# A nanobody against a cyanobacterial HTH cro/C1-type domain-containing protein

The starting design was a nanobody modelled against a helical target, an HTH cro/C1-type domain-containing protein from Cyanobacteriota.

The target: MTLTFDQTKYSQLLMETLPQVIDSEREYERLLAVVEQLHFKSDRTPEEKKLYQLLVTLVELYETEHYPMPEAAPHEILQHIMASSGTRQADLIGILGSSGVVSEVVNGKRAISKSQAKVLADRFKVSPDLFL

The starting nanobody: QVQLVESGGGLAKPGGSLRLSCVATGTIISRFFSGWYRQAPGKDRELVAEITISGLTYYADSVKGRFTISRDDAKNAVYLQMSDLKSEDTAVYYCNIPRIGALLGLGGGLDYWGQGTRVTVSS

The predicted pose of the binder on its target:
Amino acid sequence: MTLTFDQTKYSQLLMETLPQVIDSEREYERLLAVVEQLHFKSDRTPEEKKLYQLLVTLVELYETEHYPMPEAAPHEILQHIMASSGTRQADLIGILGSSGVVSEVVNGKRAISKSQAKVLADRFKVSPDLFL
Amino acid sequence: QVQLVESGGGLAKPGGSLRLSCVATGTIISRFFSGWYRQAPGKDRELVAEITISGLTYYADSVKGRFTISRDDAKNAVYLQMSDLKSEDTAVYYCNIPRIGALLGLGGGLDYWGQGTRVTVSS
């Protein structure tokens, strides 16, 4: 056998990585970064393959609990686009309505109307279907 | 309901360029790995390019240096910029977002695929 699993090498990887059940966003981001690096590594050792499997499993558990898959509500998509573009609720006052209307729409207490979806689409240069 | 809508395909000449777009509705695309696959007539679907949640990118050897994948979180979209097109790039191109568990090759997760956009490269 030219390549065999080495328990000492695996133990060192575990000590360097410190994998645990993920209970915070910071820990999620840390272990996700390790998963992404191993995912594209073409010359993974048997020990790295085992670590990759463990980490994907741990990351998936966290994602299942904290990121309901696959659906997002229109207001959640709006919040995401706002965060990604640096748009604050104040920037939407007068465009969607009063500050109260904007707050209710962004927080999902009020459905996004077709006319509001069109205005948002024009502002963000996306399809209005994202908000409906 | 999650939908992926591809656009930007069409007819191109060798050496030309096209930009494919994949817009997600009903989900937030940056929460997933996402990628482009293609299927030429009579061949299996193959991975062309992939982008991770954090933005790391991968390319098939046949397209390295010619194609660029990117993601625009403000538009909930993934793009494939294709340059220096060759006749062998002729295929239907599909956008895909796999669940992270699908990366283990064990299946069992939801995969989302678009309807495909046709790219034809001819002299």

Nothing was measured in a lab: every structure and every effect came from computation. Nanobody residues are numbered sequentially, not by an antibody scheme.

The nanobody's CDR2 gathered around target E36, H39 and F40, while CDR3 lay along the helix carrying target V56, V59 and E60. CDR1 reached the target's loop from Y67 to A72, and the framework touched its C-terminal end. Each mutant was built on the best design so far, which we'll call the reference.

## I100V

In this binder, I100V boosted predicted binding. The CDR3 isoleucine had rested against target V59, E60 and E63. Valine, one carbon shorter, kept V59 and E63 and traded E60 for V56, perhaps settling more comfortably against those nonpolar side chains. This mutant became the reference.

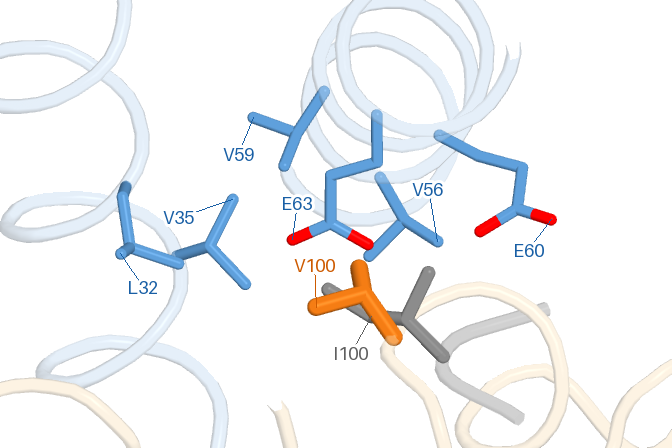
I100V near target V56, V59, E60 and E63, with the old side chain gray, the new one orange and target residues blue. In every panel, a dashed line is a polar contact in that particular model; the discussion ignores those that don't recur across predictions.

## E50D, R99F, L104F and L110P

With E50D, R99F, L104F and L110P, the modelled interaction was strongly disfavoured. No reliable pose emerged, so we have only the old contacts to go on. Binder E50 had hydrogen-bonded to target H39, R99 had formed a salt bridge with target E63, and both leucines had provided packing. Shortening the acid or removing the positive charge could have hurt, but neither was tested alone.

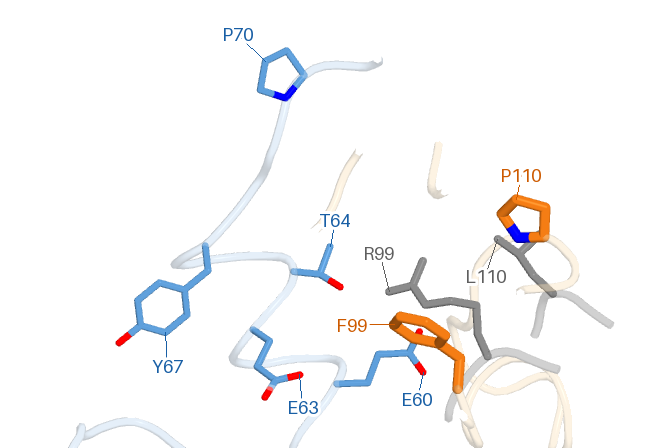
R99F and L110P, with target E60, E63, Y67 and P70.

## S30I, F32W, S54R and L110F

The mutant carrying S30I, F32W, S54R and L110F was predicted to bind far less tightly than the reference, and could not be placed with confidence. Binder S54 had hydrogen-bonded to target E36 through both backbone and side chain. Arginine offers a complementary charge but may have been too long for that arrangement, and the other changes also added bulk.

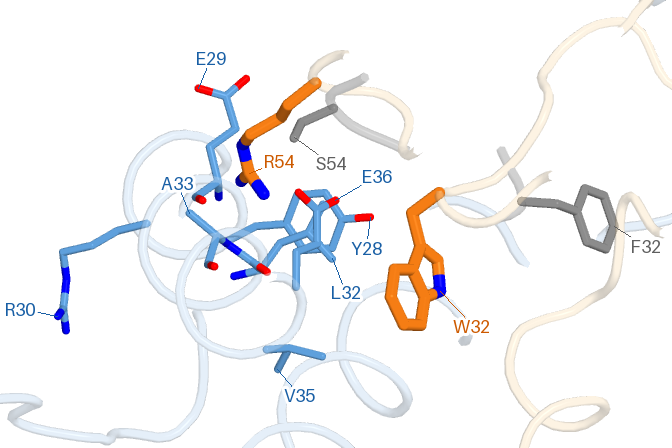
F32W and S54R laid onto the earlier pose, with target L32, V35 and E36.

## T52A, S54T, T57I and L104I

Under T52A, S54T, T57I and L104I, predicted affinity went up. In CDR2, alanine 52 gave up a hydrogen bond to target E36 but still sat against E36 and F40. Threonine 54 preserved serine's hydrogen bonds and added packing on target L32 and E36, plausibly through its extra methyl group. Binder I57 only grazed target F40, and I104 kept leucine's partners, target Y52, Q53 and V56. All four changes entered the reference, sharing the credit.

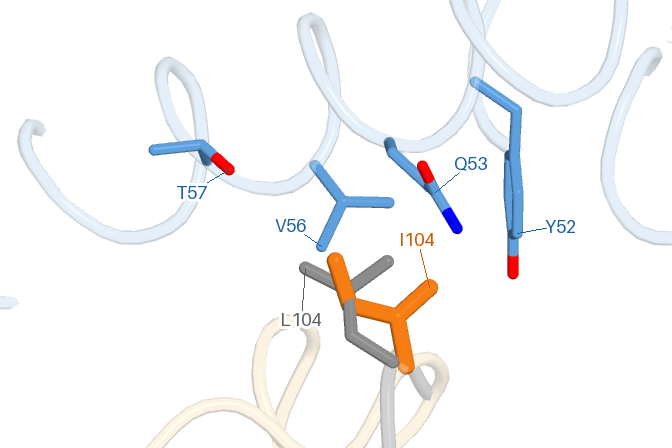
L104I, with target Y52, Q53, V56 and T57.

## I104L

Swapping in I104L left predicted binding about level with the reference. Both isomers covered the same target residues, although binder G101 lost its backbone hydrogen bond to target E60. This suggested that the previous gain came mainly from the CDR2 changes. The reference kept isoleucine.

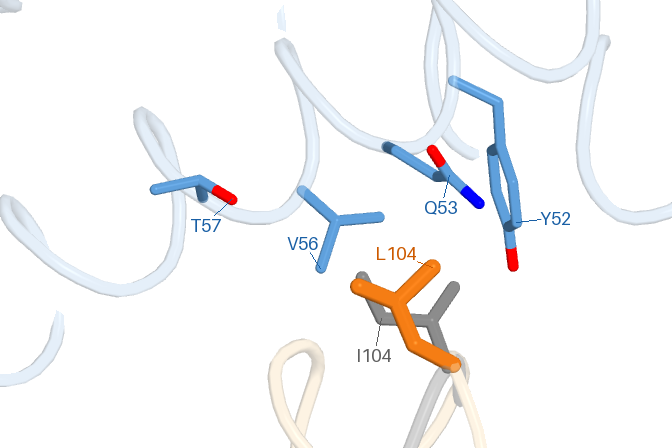
I104L, with target Y52, Q53, V56 and T57.

## T27I, R99Y, G101A and Y112D

In this binder, T27I, R99Y, G101A and Y112D sharply reduced predicted binding, leaving no dependable pose. Binder T27 had hydrogen-bonded to the backbone of target P70, R99 had paired with target E60 and E63, and G101 had bonded to E60. Losing a positive charge and adding a negative one probably suited this acidic surface poorly, though the causes could not be separated.

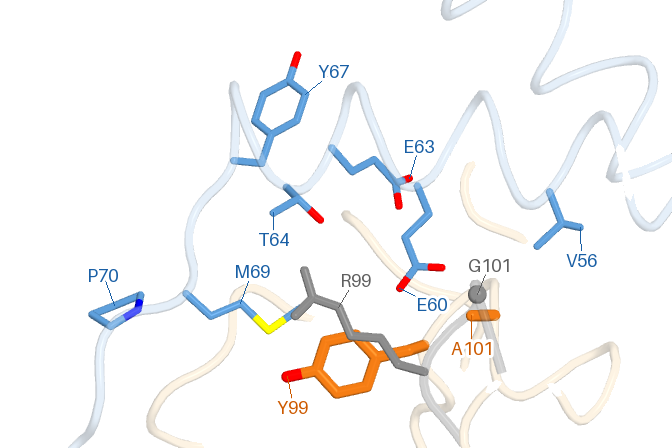
R99Y and G101A, with target E60, E63 and Y67.

## R31G, F33W, L56E and G101T

With R31G, F33W, L56E and G101T, the computed interaction was heavily disfavoured, and its geometry was uncertain. Binder F33 had lain against target E36 and H39, and binder L56 against E36 and F40. Tryptophan may have crowded that site, while glutamate would have brought a like charge toward E36. Threonine could also have restricted the backbone at 101.

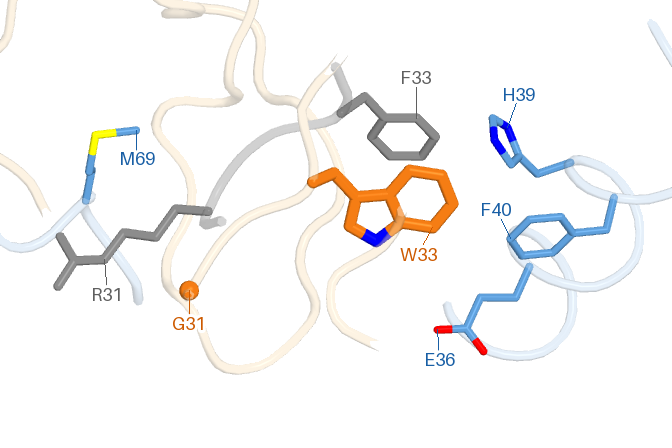
F33W and R31G, with target E36, H39, F40 and M69.

## A52F

The A52F mutant was predicted to bind much more weakly than the reference, with no convincing pose. Here a single change was responsible. Alanine had sat directly against target E36 and F40, where threonine had also fitted, and a phenyl ring probably needed more room than the site offered.

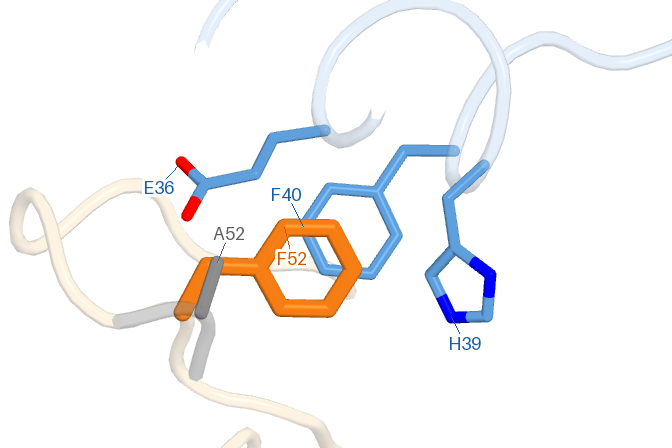
A52F laid onto the earlier pose, with target E36, H39 and F40.

## P98R

Under P98R, predicted affinity rose. This CDR3 proline had made no steady contact, and arginine only brushed target H39. Further along the loop, however, binder V100 gained packing on target E60, and L106 on target T57. Removing proline's constraint may have let the loop settle, or the charge may have suited the acidic target. This mutant became the reference.

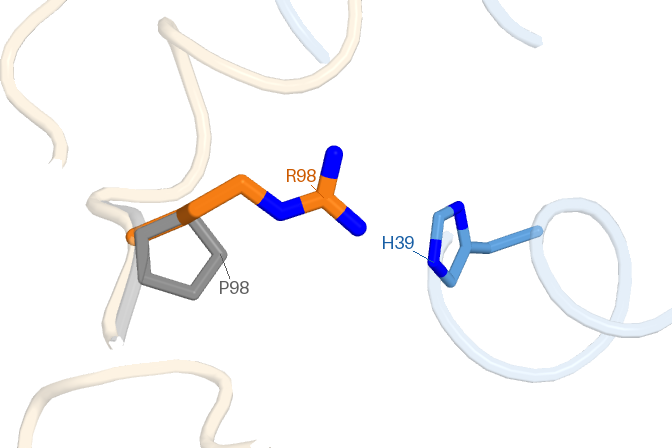
P98R, with target H39.

## A52K

Swapping in A52K produced a far weaker predicted binder. Lysine did form a salt bridge with target E36, but the packing on F40 at this position disappeared. Binder F33 left target E36 and H39, and binder E50 ended up near the like charge of E36. As with phenylalanine, size seemed to be the problem, and an attractive charge pair did not compensate.

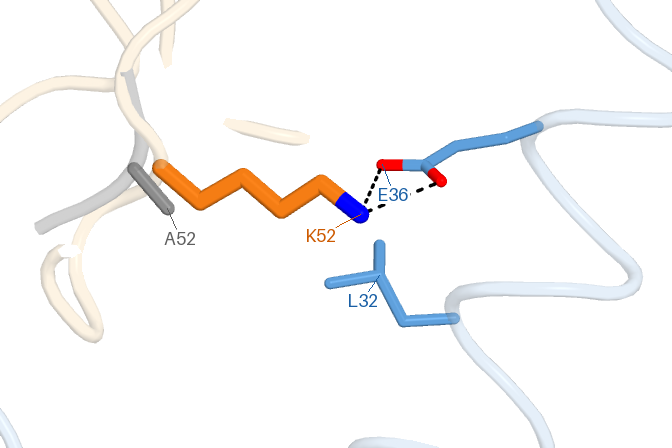
A52K, with the old binder laid onto the new pose, beside target L32 and E36.

## R31L, L56F, V100R and L106F

In this binder, R31L, L56F, V100R and L106F greatly reduced predicted binding. The pose shifted. Arginine 100 abandoned valine's site at target V59, E60 and E63 for salt bridges with E29 and E36. Binder F56 made no steady contact, and binder F33 lost target E36 and H39. Again, new salt bridges accompanied disrupted packing.

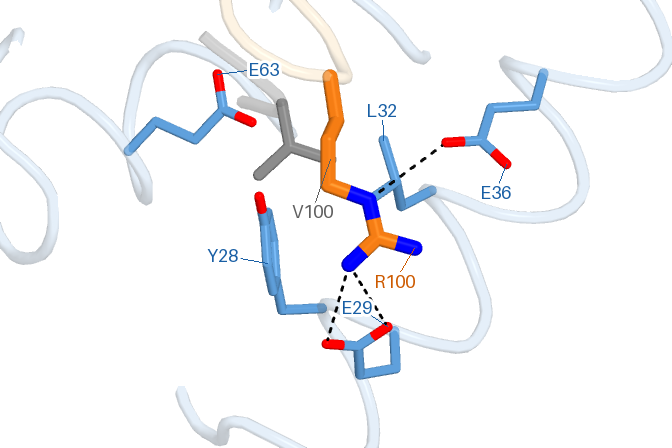
V100R, with the old binder laid onto the new pose, beside target E29, L32, E36 and E63.

## T27S, R31F, F33V and V100N

With T27S, R31F, F33V and V100N, the predicted interaction was strongly disfavoured, and no pose could be trusted. Valine at 33 removed the ring that had met target E36 and H39, while asparagine at 100 put a polar group where valine had touched target V59. Either might have contributed, as might replacing binder R31 beside target Y67.

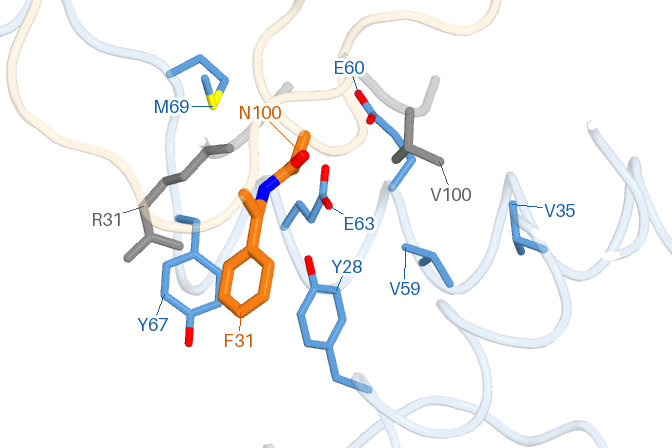
V100N and R31F laid onto the earlier pose, with target V59, E60, E63 and Y67.

## R31N, E50Q, L56I and L106M

The mutant with R31N, E50Q, L56I and L106M was predicted to bind less tightly than the reference. Glutamine 50 preserved the hydrogen bond to target H39. But asparagine 31 lost target Y67, isoleucine 56 kept F40 while losing E36 and Q37, and methionine 106 moved from target T57 to E60. Thinner packing was a plausible cause.

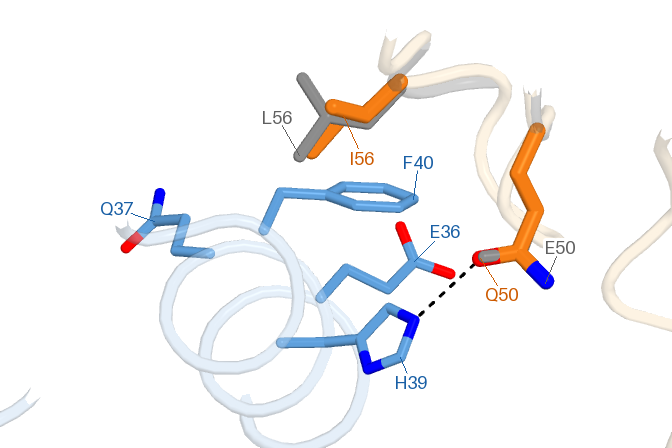
L56I and E50Q, with target E36, Q37, H39 and F40.

## A52S, I57T, R99S and G107P

Under A52S, I57T, R99S and G107P, predicted affinity held steady. Little serine fitted at 52 and hydrogen-bonded to target E36, while binder positions 57 and 107 stayed peripheral. Serine 99 lost arginine's packing on target M69, but in this reference R99 no longer made its earlier salt bridges, so there may have been little to lose. The reference stayed.

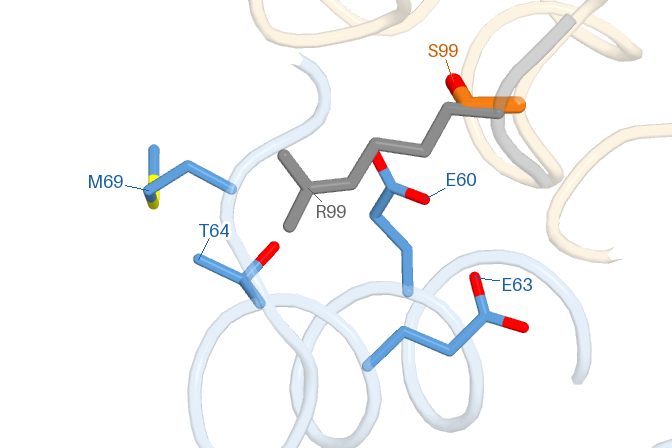
R99S, with target E60, E63, T64 and M69.

## G26W

Swapping in G26W gave much the same predicted binding as the reference. This CDR1 position kept its backbone hydrogen bond to target A72, and the new ring lay against target A73 and P74. Lost packing by binder T25 and L106 may have offset that addition. The reference kept glycine.

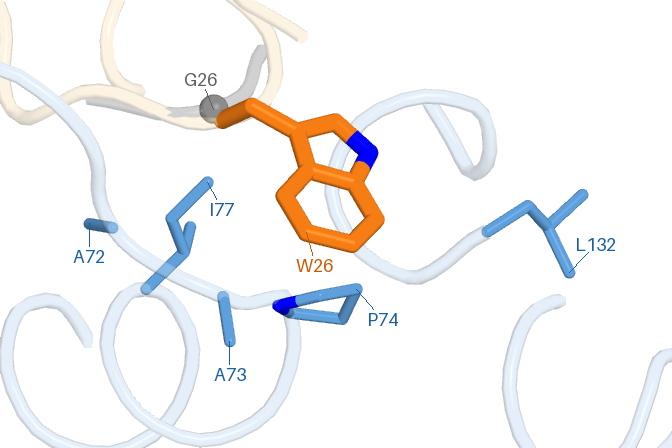
G26W, with target A72, A73 and P74.

## F33Y, R99S, V100I and I104L

In this binder, F33Y, R99S, V100I and I104L reduced predicted binding. Tyrosine 33 hydrogen-bonded to target E36 but lost H39. Isoleucine 100 gained target V35 and V56 but lost E63, and binder G101 lost its bond to E60. Because R99S and I104L had appeared in neutral mutants, suspicion fell on positions 33 and 100, without proof against either.

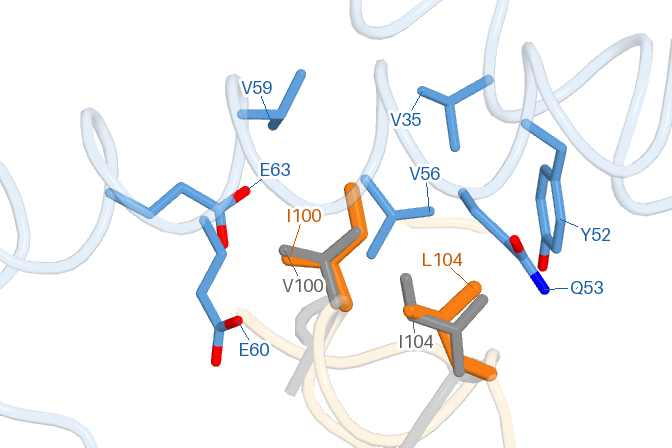
V100I and I104L, with target V35, Y52, V56, V59, E60 and E63.

## What this target wants

The best design overall carried T52A, S54T, T57I, P98R, I100V and L104I. It was predicted to bind far better than the start, with moderate confidence in its interface.

The final nanobody: QVQLVESGGGLAKPGGSLRLSCVATGTIISRFFSGWYRQAPGKDRELVAEIAITGLIYYADSVKGRFTISRDDAKNAVYLQMSDLKSEDTAVYYCNIRRVGALIGLGGGLDYWGQGTRVTVSS

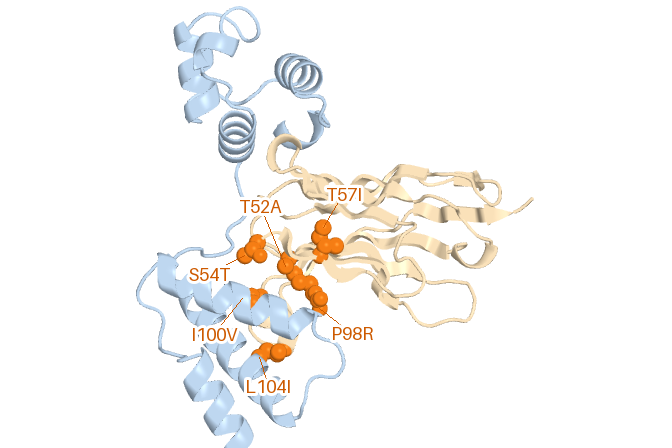
The final complex, with the target pale blue, the binder pale orange and the changed side chains as orange spheres.

The predictions favored a close fit around target E36, H39 and F40: a small residue at binder 52, a short hydroxyl-bearing one at 54, and a hydrogen-bonding partner for H39 at 50. Binder F33 and L56 completed that patch, and every mutant replacing either fared worse, though always alongside other changes.

Along the target helix from Y52 to E63, they favored compact aliphatic side chains, with valine at binder 100 and isoleucine or leucine at 104. Arginine was preferred to proline at 98, and glycine at 101 was never successfully replaced. CDR1 and the framework held the remaining edge of the interface, where extra bulk at 26 brought no gain.

Above all, the predictions argued against large side chains at binder 52, and against buying salt bridges with this acidic target at the cost of existing packing.